# A minibinder against a Pseudonocardia NTF2 family protein

The target was a nuclear transport factor 2 (NTF2) family protein from Pseudonocardia, possibly a single domain of it.

Target sequence: MTDEPIRTFLDALHSGDPERMQAVLADDVVLNSPILDDPIIGSGPATAVLGLLSSIIDDLTFGEVLTGEVHVAVHLTGTVDAHPIEAVDHLEFDPAGRVRTMTVLARPLAAVVALQNRLAPTLGAPALALVPEGAGGAGASA

The site spanned the target's helix carrying Pro18, Glu19 and Gln22, the loop around Pro39 and Ile41, and the helix carrying Gly44, Pro45, Ala48 and Gly51. The 76-residue binder met it mainly with its first strand and its helix.

Starting binder: HKKKKRVKRRVKMKEKARNGDTATAEADFDLVFDENGNLESVKVDADIKSTDPKLGRQIAISIVIVLLMLIRYLLR

Predicted complex (target, then binder):
Amino acid sequence: MTDEPIRTFLDALHSGDPERMQAVLADDVVLNSPILDDPIIGSGPATAVLGLLSSIIDDLTFGEVLTGEVHVAVHLTGTVDAHPIEAVDHLEFDPAGRVRTMTVLARPLAAVVALQNRLAPTLGAPALALVPEGAGGAGASA
Amino acid sequence: HKKKKRVKRRVKMKEKARNGDTATAEADFDLVFDENGNLESVKVDADIKSTDPKLGRQIAISIVIVLLMLIRYLLR
Repeated sequence: MTDEPIRTFLDALHSGDPERMQAVLADDVVLNSPILDDPIIGSGPATAVLGLLSSIIDDLTFGEVLTGEVHVAVHLTGTVDAHPIEAVDHLEFDPAGRVRTMTVLARPLAAVVALQNRLAPTLGAPALALVPEGAGGAGASA
Repeated sequence: HKKKKRVKRRVKMKEKARNGDTATAEADFDLVFDENGNLESVKVDADIKSTDPKLGRQIAISIVIVLLMLIRYLLR
């Protein structure tokens, strides 16, 4: 209901300070990516990922904030390797005002793939390619 | 400004995989900056416990990333 936890989280994200970032996350925070099925669990690993994202996304700009009782949706925009990216972060806060769950929903797919490919070398995640279905669809390989 | 600056930080982490595997870590960072503000030395002592080697490597990477974030933050 109050905006204080929301603003504290956003300020921490913009600060670049890992101690401030970890402090606004619940110890057992769950971070759900827009691509990978497995979540990142824990304030330490989540801080690391959020820090990488802030270094990769240019001109990160927060837009409208939609606030419920314990849930917040934050609209944001930025650029990844010249691909405009648009996202909504769905945040669930615990009673202490720390983020317990963060789900990132992002578009368009090409920008999300660009983001994944920037993260892949550091996090050991797979690099992805977008292939139009009709371009080579005759060759079915397993 | 005529003295070296020393920064000590402790970081505690826990990471969990969907299959129930876990990793935990405690890391102590000891950073020394010279009189000109340049990074002179970095010492890291980390104790990592993991039920899966992949998760252990992942939490180790997270420690390094947090260290780099801290260094970047302190140099600005």

All structures and binding outcomes here were predicted, not measured. Each mutant was compared with its parent, the best design up to that point.

## The strand and helix along the site

Introducing K16L+R72Q+Y73A weakened predicted binding. In the parent, binder Lys16 rested on target Ile41, Arg72 grazed target Ser54 and Ser55, and Tyr73 covered target Gly16 and Asp17. The mutant could not be placed reliably. Losing the aromatic ring may have mattered, but the mutations were not separated.

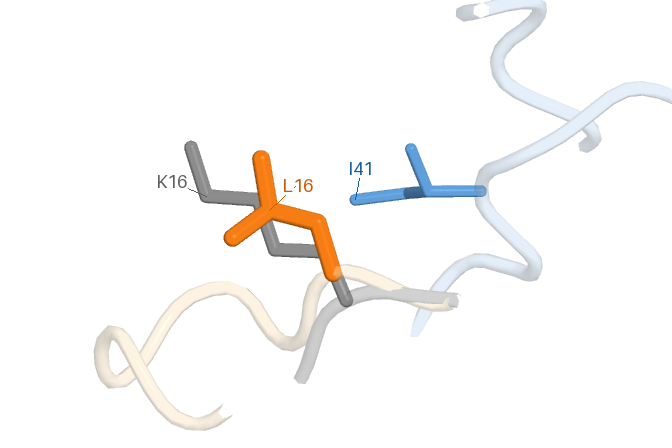
K16L beside target Ile41, with the mutant laid onto the parent's pose, the old side chain in gray, the new in orange and target residues in blue. Only one of the repeated predictions is pictured each time, with dashes for its possible hydrogen bonds; the description keeps to bonds found in a majority of the models.

The predicted affinity conferred by E15Y trailed the parent's. Binder Glu15 had lain against target Pro45, and the tyrosine mutant had no dependable pose. Aromatic rings often stack well on proline, but this one may have been too bulky for the space.

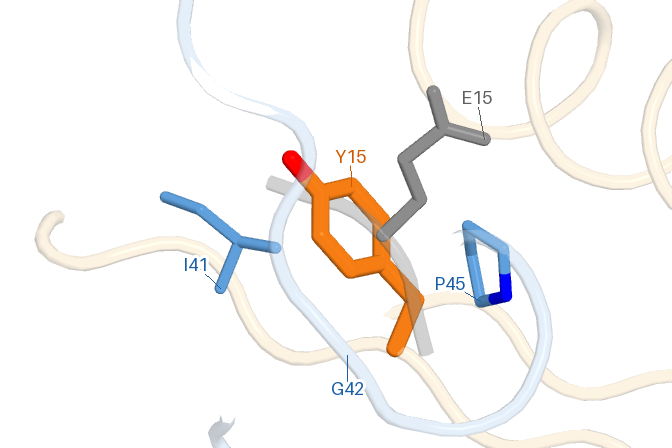
E15Y with target Ile41, Gly42 and Pro45.

With S62P, modelled affinity slipped. Binder Ser62 had only brushed target Pro45 and Ala48, yet the mutant's placement became uncertain. Proline lacks a backbone NH and may have distorted the binder's helix.

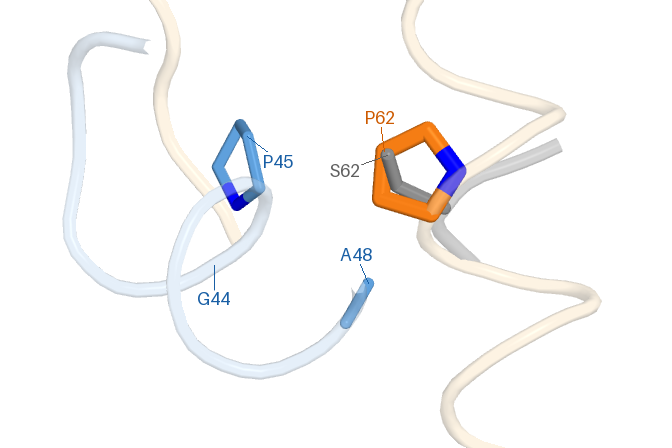
S62P with target Gly44, Pro45 and Ala48.

## The binder's loop and second strand

Calculations indicated that R18K favored complex formation. Binder Arg18 had formed a salt bridge with target Asp38 and leaned on Pro39, whereas the lysine held no lasting contact. The contacts did not explain the gain, though it suggested that the salt bridge was dispensable. This mutant became the parent.

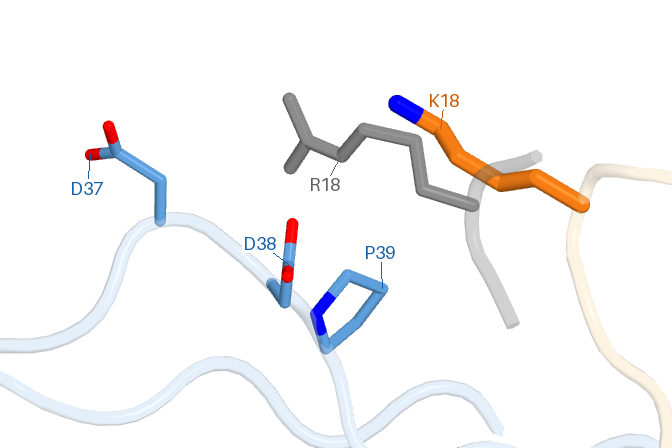
R18K with target Asp37, Asp38 and Pro39.

The A25G change decreased predicted affinity. Binder Ala25, on the second strand, made no steady contact with the target, but the mutant lacked a convincing pose. Glycine can loosen a strand, although the contacts gave no explanation.

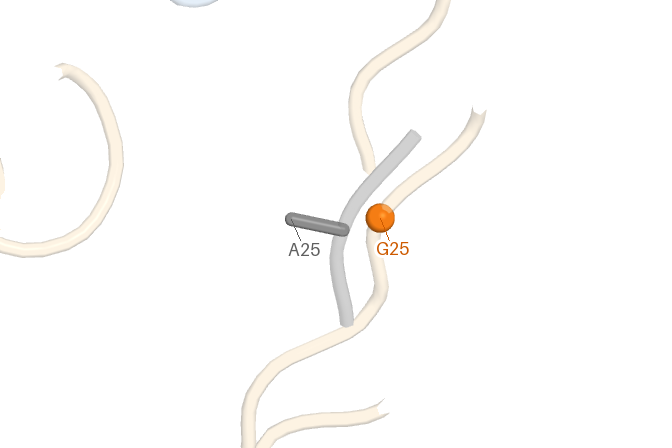
A25G, with no target residue close enough to be drawn.

## Packing between the target's helices

Set against the parent, M69G was predicted to bind far worse. Binder Met69 had reached from the helix to target Pro18, Thr47 and Gly51, and no reliable complex remained without it. Its long, flexible, nonpolar side chain probably filled the space left by the target's glycine. A glycine in the binder would leave that space empty and could also weaken the helix.

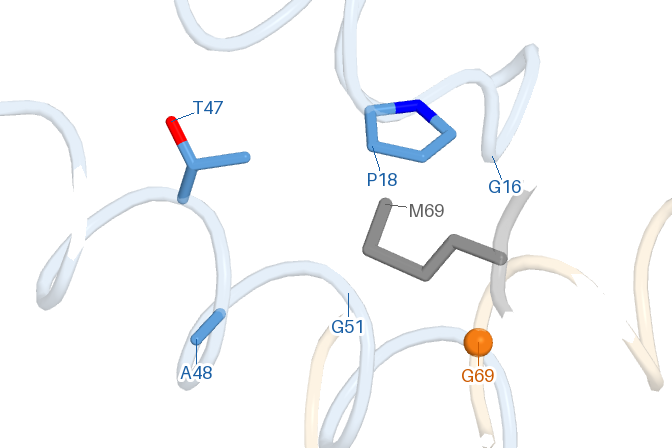
M69G with target Gly16, Pro18, Thr47, Ala48 and Gly51.

When V11N+M13Y+R72T was introduced, predicted binding fell sharply. Binder Val11 had skimmed target Gln22, Met13 had sat on target Gly44, and Arg72 on target Ser55. The mutant found no settled position. Tyrosine may have crowded the close approach to Gly44, though either of the other mutations could have contributed.

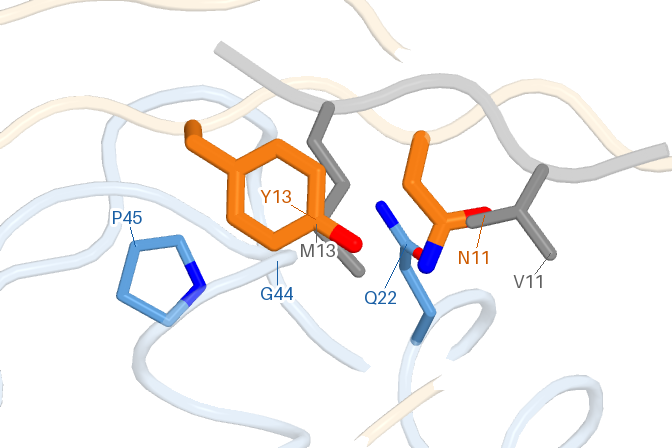
M13Y and V11N with target Gln22, Gly44 and Pro45.

The computed affinity of R9Y+K12M+M69A lagged far behind the parent's. Binder Arg9 had been at the margin of target Glu19, and the backbone of Lys12 had hydrogen-bonded to target Gln22. The mutant's pose was unreliable. Alanine removed most of the side chain that met target Pro18, Thr47 and Gly51, making it a likely contributor given the M69G result.

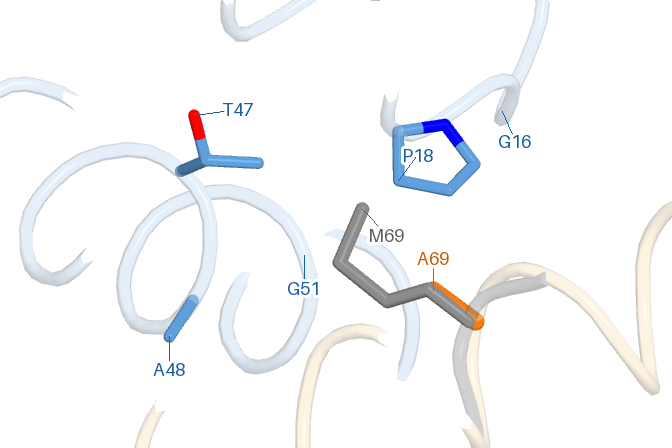
M69A with target Gly16, Pro18, Thr47, Ala48 and Gly51, the mutant laid onto the parent's pose.

With R10S+S62T+I65L, modelled affinity dropped steeply. Binder Arg10 had no regular contact, Ser62 lightly touched target Gly44, Pro45 and Ala48, and Ile65 nestled against target Ala48, Leu52 and Thr122. No trustworthy pose emerged. Leucine and threonine both altered side-chain branching on the helix's binding face, which may have spoiled a close fit.

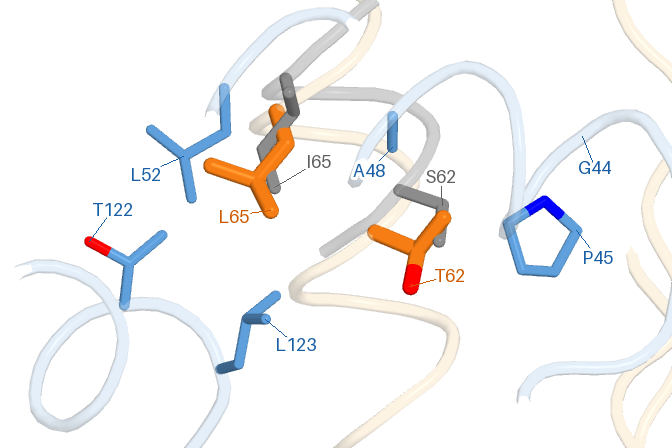
I65L and S62T with target Gly44, Pro45, Ala48, Leu52, Thr122 and Leu123.

## Around target Asp17, Pro18 and Gln22

Calculations indicated that R9M+K16R+Y73E strongly disfavored the complex. Binder Arg9 and Lys16 had made only glancing contact with target Glu19 and Ile41, respectively, while Tyr73 lay over target Gly16 and Asp17. The mutant could not be positioned with confidence. Replacing a ring with a negative charge near Asp17 was a plausible cause, though it was not tested alone.

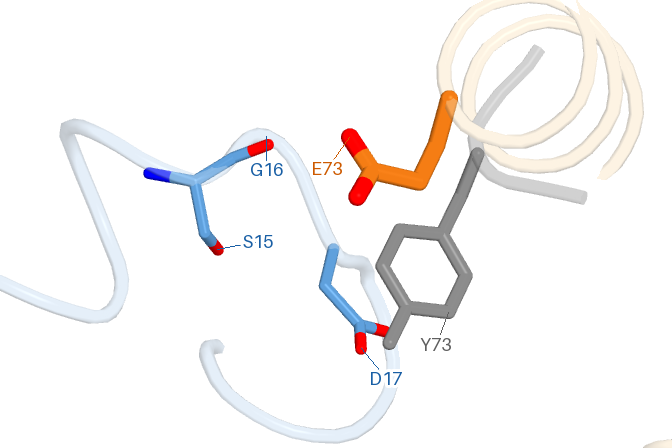
Y73E with target Ser15, Gly16 and Asp17.

The K18R+A25G+V66W change greatly increased predicted affinity. Binder Val66 had touched target Pro18 and Ala48. Trp66 spread across target Pro18, Glu19 and Thr47 and hydrogen-bonded to Gln22, a fit suited to a broad ring with an NH donor. The restored Arg18 rested on target Pro39, and Gly25 made no steady contact. Binder Met13 and Ile59 also gained packing on target Pro45, as did Lys16 on target Ile41.

Tryptophan was the likeliest source of the gain, since the other mutations undid a favorable change and repeated an unfavorable one, but V66W was never tested alone. All three were carried into the new parent.

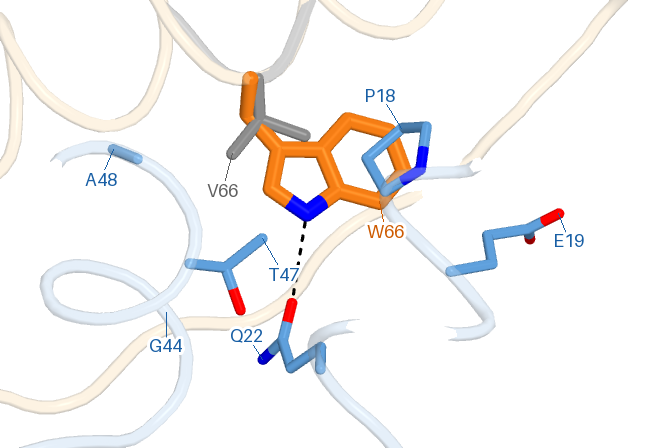
V66W with target Pro18, Glu19, Gln22, Gly44, Thr47 and Ala48.

Compared with this parent, R9W+R57Y+L70I was predicted to be inferior. Binder Arg9's salt bridge with target Glu19 gave way to a hydrogen bond and packing from tryptophan. Tyr57 only grazed target Pro121, and Ile70 kept little of leucine's contact with target Pro18.

Binder Trp66 still touched target Gln22 but now hydrogen-bonded to the backbone of target Gly44 instead. Binder Lys12 lost its bond to Gln22, and Ile59 left target Pro45. The new contacts apparently did not make up for these losses.

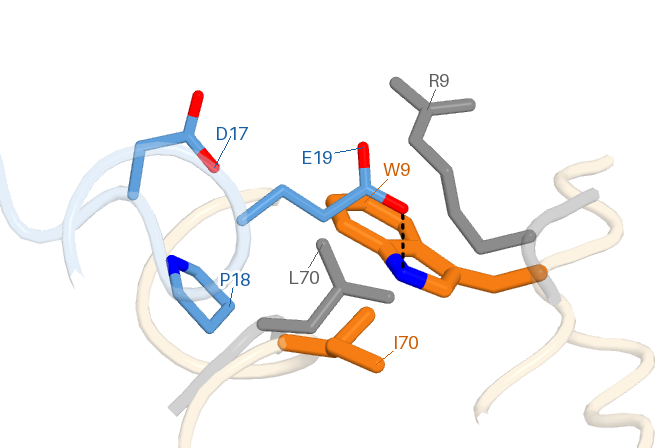
R9W and L70I with target Asp17, Pro18 and Glu19.

## The helix face and the Ile41 loop

Introducing R9S+S62Y+M69E reduced predicted binding. Binder Ser9 offered target Glu19 a hydrogen bond in place of the salt bridge. Tyr62 extended serine's contact with target Pro45 to Ala48 and Val49. Glu69 kept target Pro18 and Gly51 but lost Met21 and Thr47, and put a charge on a largely nonpolar patch.

On the strand, binder Glu15 left target Pro45, and Lys16 lost both its packing and its backbone hydrogen bond with target Ile41. The bulk at position 62 may have pushed the strand away.

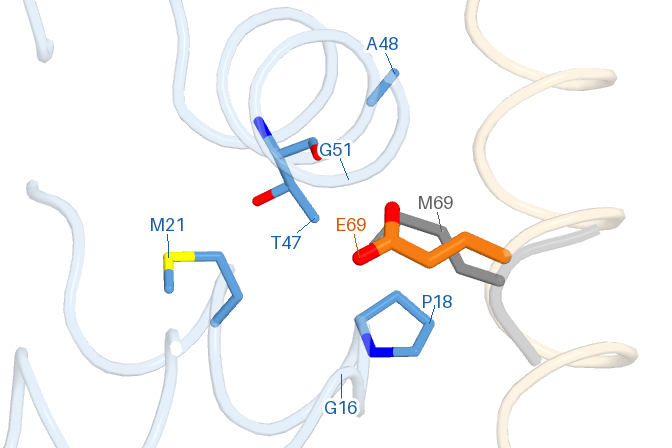
M69E with target Gly16, Pro18, Met21, Thr47, Ala48 and Gly51.

The expected affinity of K16H+S62L+Y73I fell short of the parent's. Binder His16 only brushed target Pro39 and Ile41, without lysine's backbone bond. Leu62 reached target Ala48 as well as Pro45, and Ile73 kept tyrosine's contacts with target Gly16 and Asp17. Binder Lys12 lost its bond to target Gln22, while Glu15 and Ile59 came off target Pro45. Again, added packing at position 62 coincided with a looser strand.

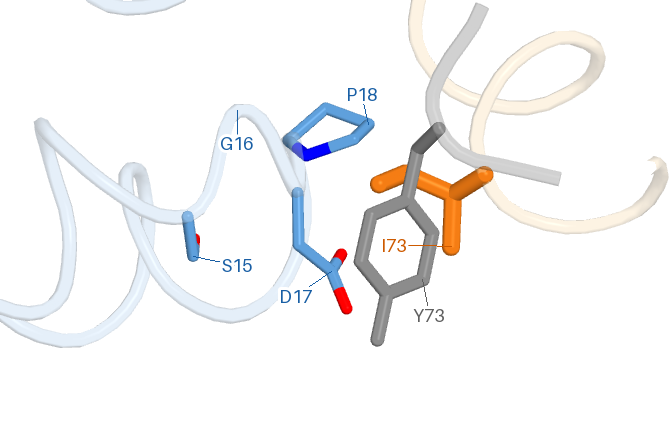
Y73I with target Ser15, Gly16, Asp17 and Pro18.

With V64I, modelled affinity was essentially preserved. Neither side chain at this binder helix position engaged the target steadily, so the extra carbon probably had little to act on. The parent was kept.

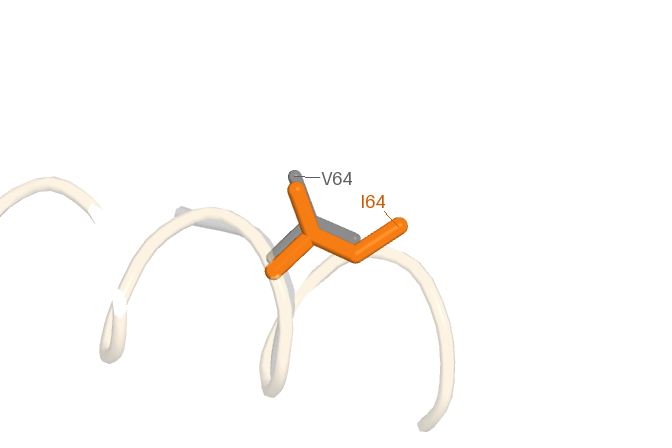
V64I, with no target residue close enough to be drawn.

## The ends of the binder

Calculations indicated that M69V+R72Y+R76Q disfavored binding. Binder Val69 touched target Pro18, Gly51 and Leu52 but, being shorter than methionine, lost Met21 and Thr47. Tyr72 packed on target Ser55, which arginine had only grazed, while Gln76 gave up arginine's hydrogen bond to the backbone of target Ser15. Binder Glu15 and Lys16 also lost their holds on target Pro45 and Ile41. The result suggested that nonpolar character alone might not suffice at position 69.

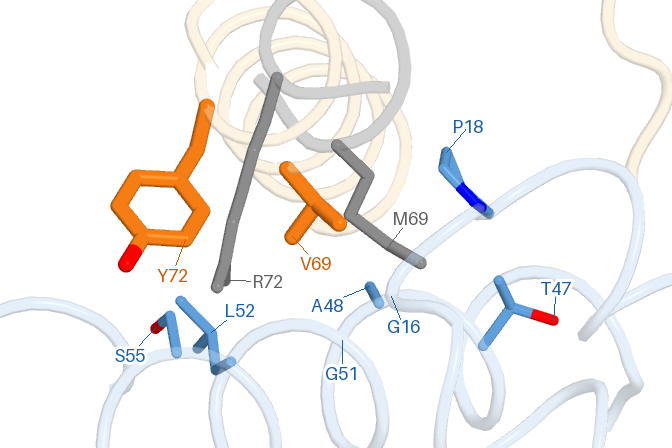
M69V and R72Y with target Gly16, Pro18, Thr47, Ala48, Gly51, Leu52 and Ser55.

The K5R change left predicted affinity about the same. It preserved the charge at a binder strand position where neither residue made lasting contact with the target, and it was not carried forward.

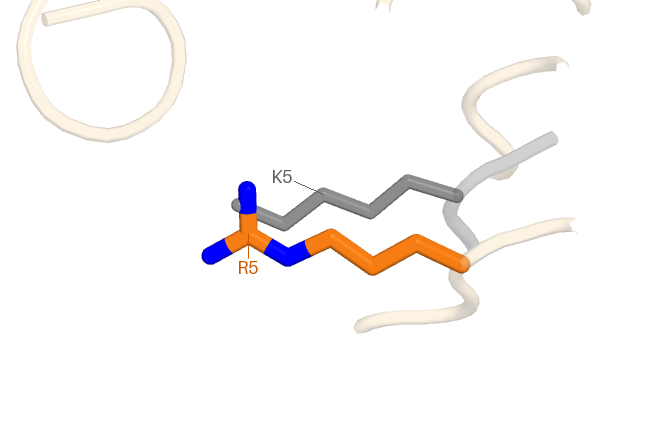
K5R, with no target residue close enough to be drawn.

## What the predictions favored

The best design was the K18R+A25G+V66W mutant. With Arg18 restored, it differed from the start only by A25G+V66W. It had a confidently modelled interface and was predicted to bind far better than the starting binder.

Final binder: HKKKKRVKRRVKMKEKARNGDTATGEADFDLVFDENGNLESVKVDADIKSTDPKLGRQIAISIVIWLLMLIRYLLR

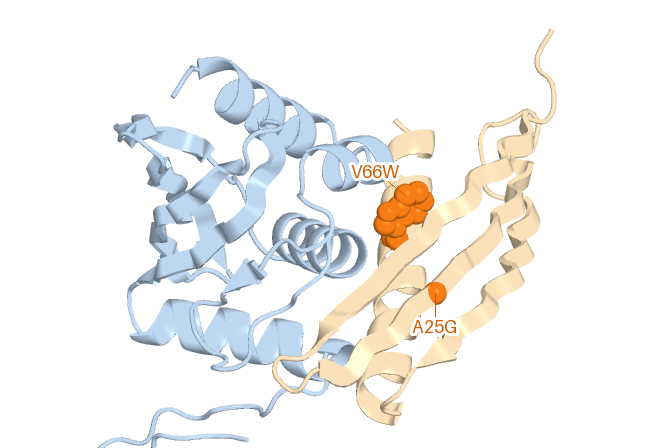
The whole final complex, with the target in pale blue, the binder in pale orange and the side chains that differ from the start as orange spheres.

The predictions favored a binder helix that packed closely between the target's helices. It carried tryptophan at 66, covering target Pro18 and bonding to Gln22, and a long nonpolar methionine at 69, reaching target Met21, Thr47 and Gly51. Around these, binder Ile65 met target Ala48 and Leu52, Leu70 met Pro18, Tyr73 covered Gly16 and Asp17, and Arg76 bonded to the Ser15 backbone. A small serine at binder position 62 sat on target Pro45, alongside Ile59.

The favored design also kept its strand seated, with Arg9 paired to target Glu19, the Lys12 backbone bonded to Gln22, Met13 and Glu15 against Pro45, and Lys16 on Ile41. A salt bridge to target Asp38 appeared unnecessary, and conservative changes at binder positions 5 and 64 made little difference.

The predictions argued against glycine at binder position 69, proline at 62 and tyrosine at 15. Less directly, because these mutations came in combinations, they argued against other short or charged residues at 69, bulk at 62, an acid near target Asp17, and new packing gained at the expense of the strand's contacts.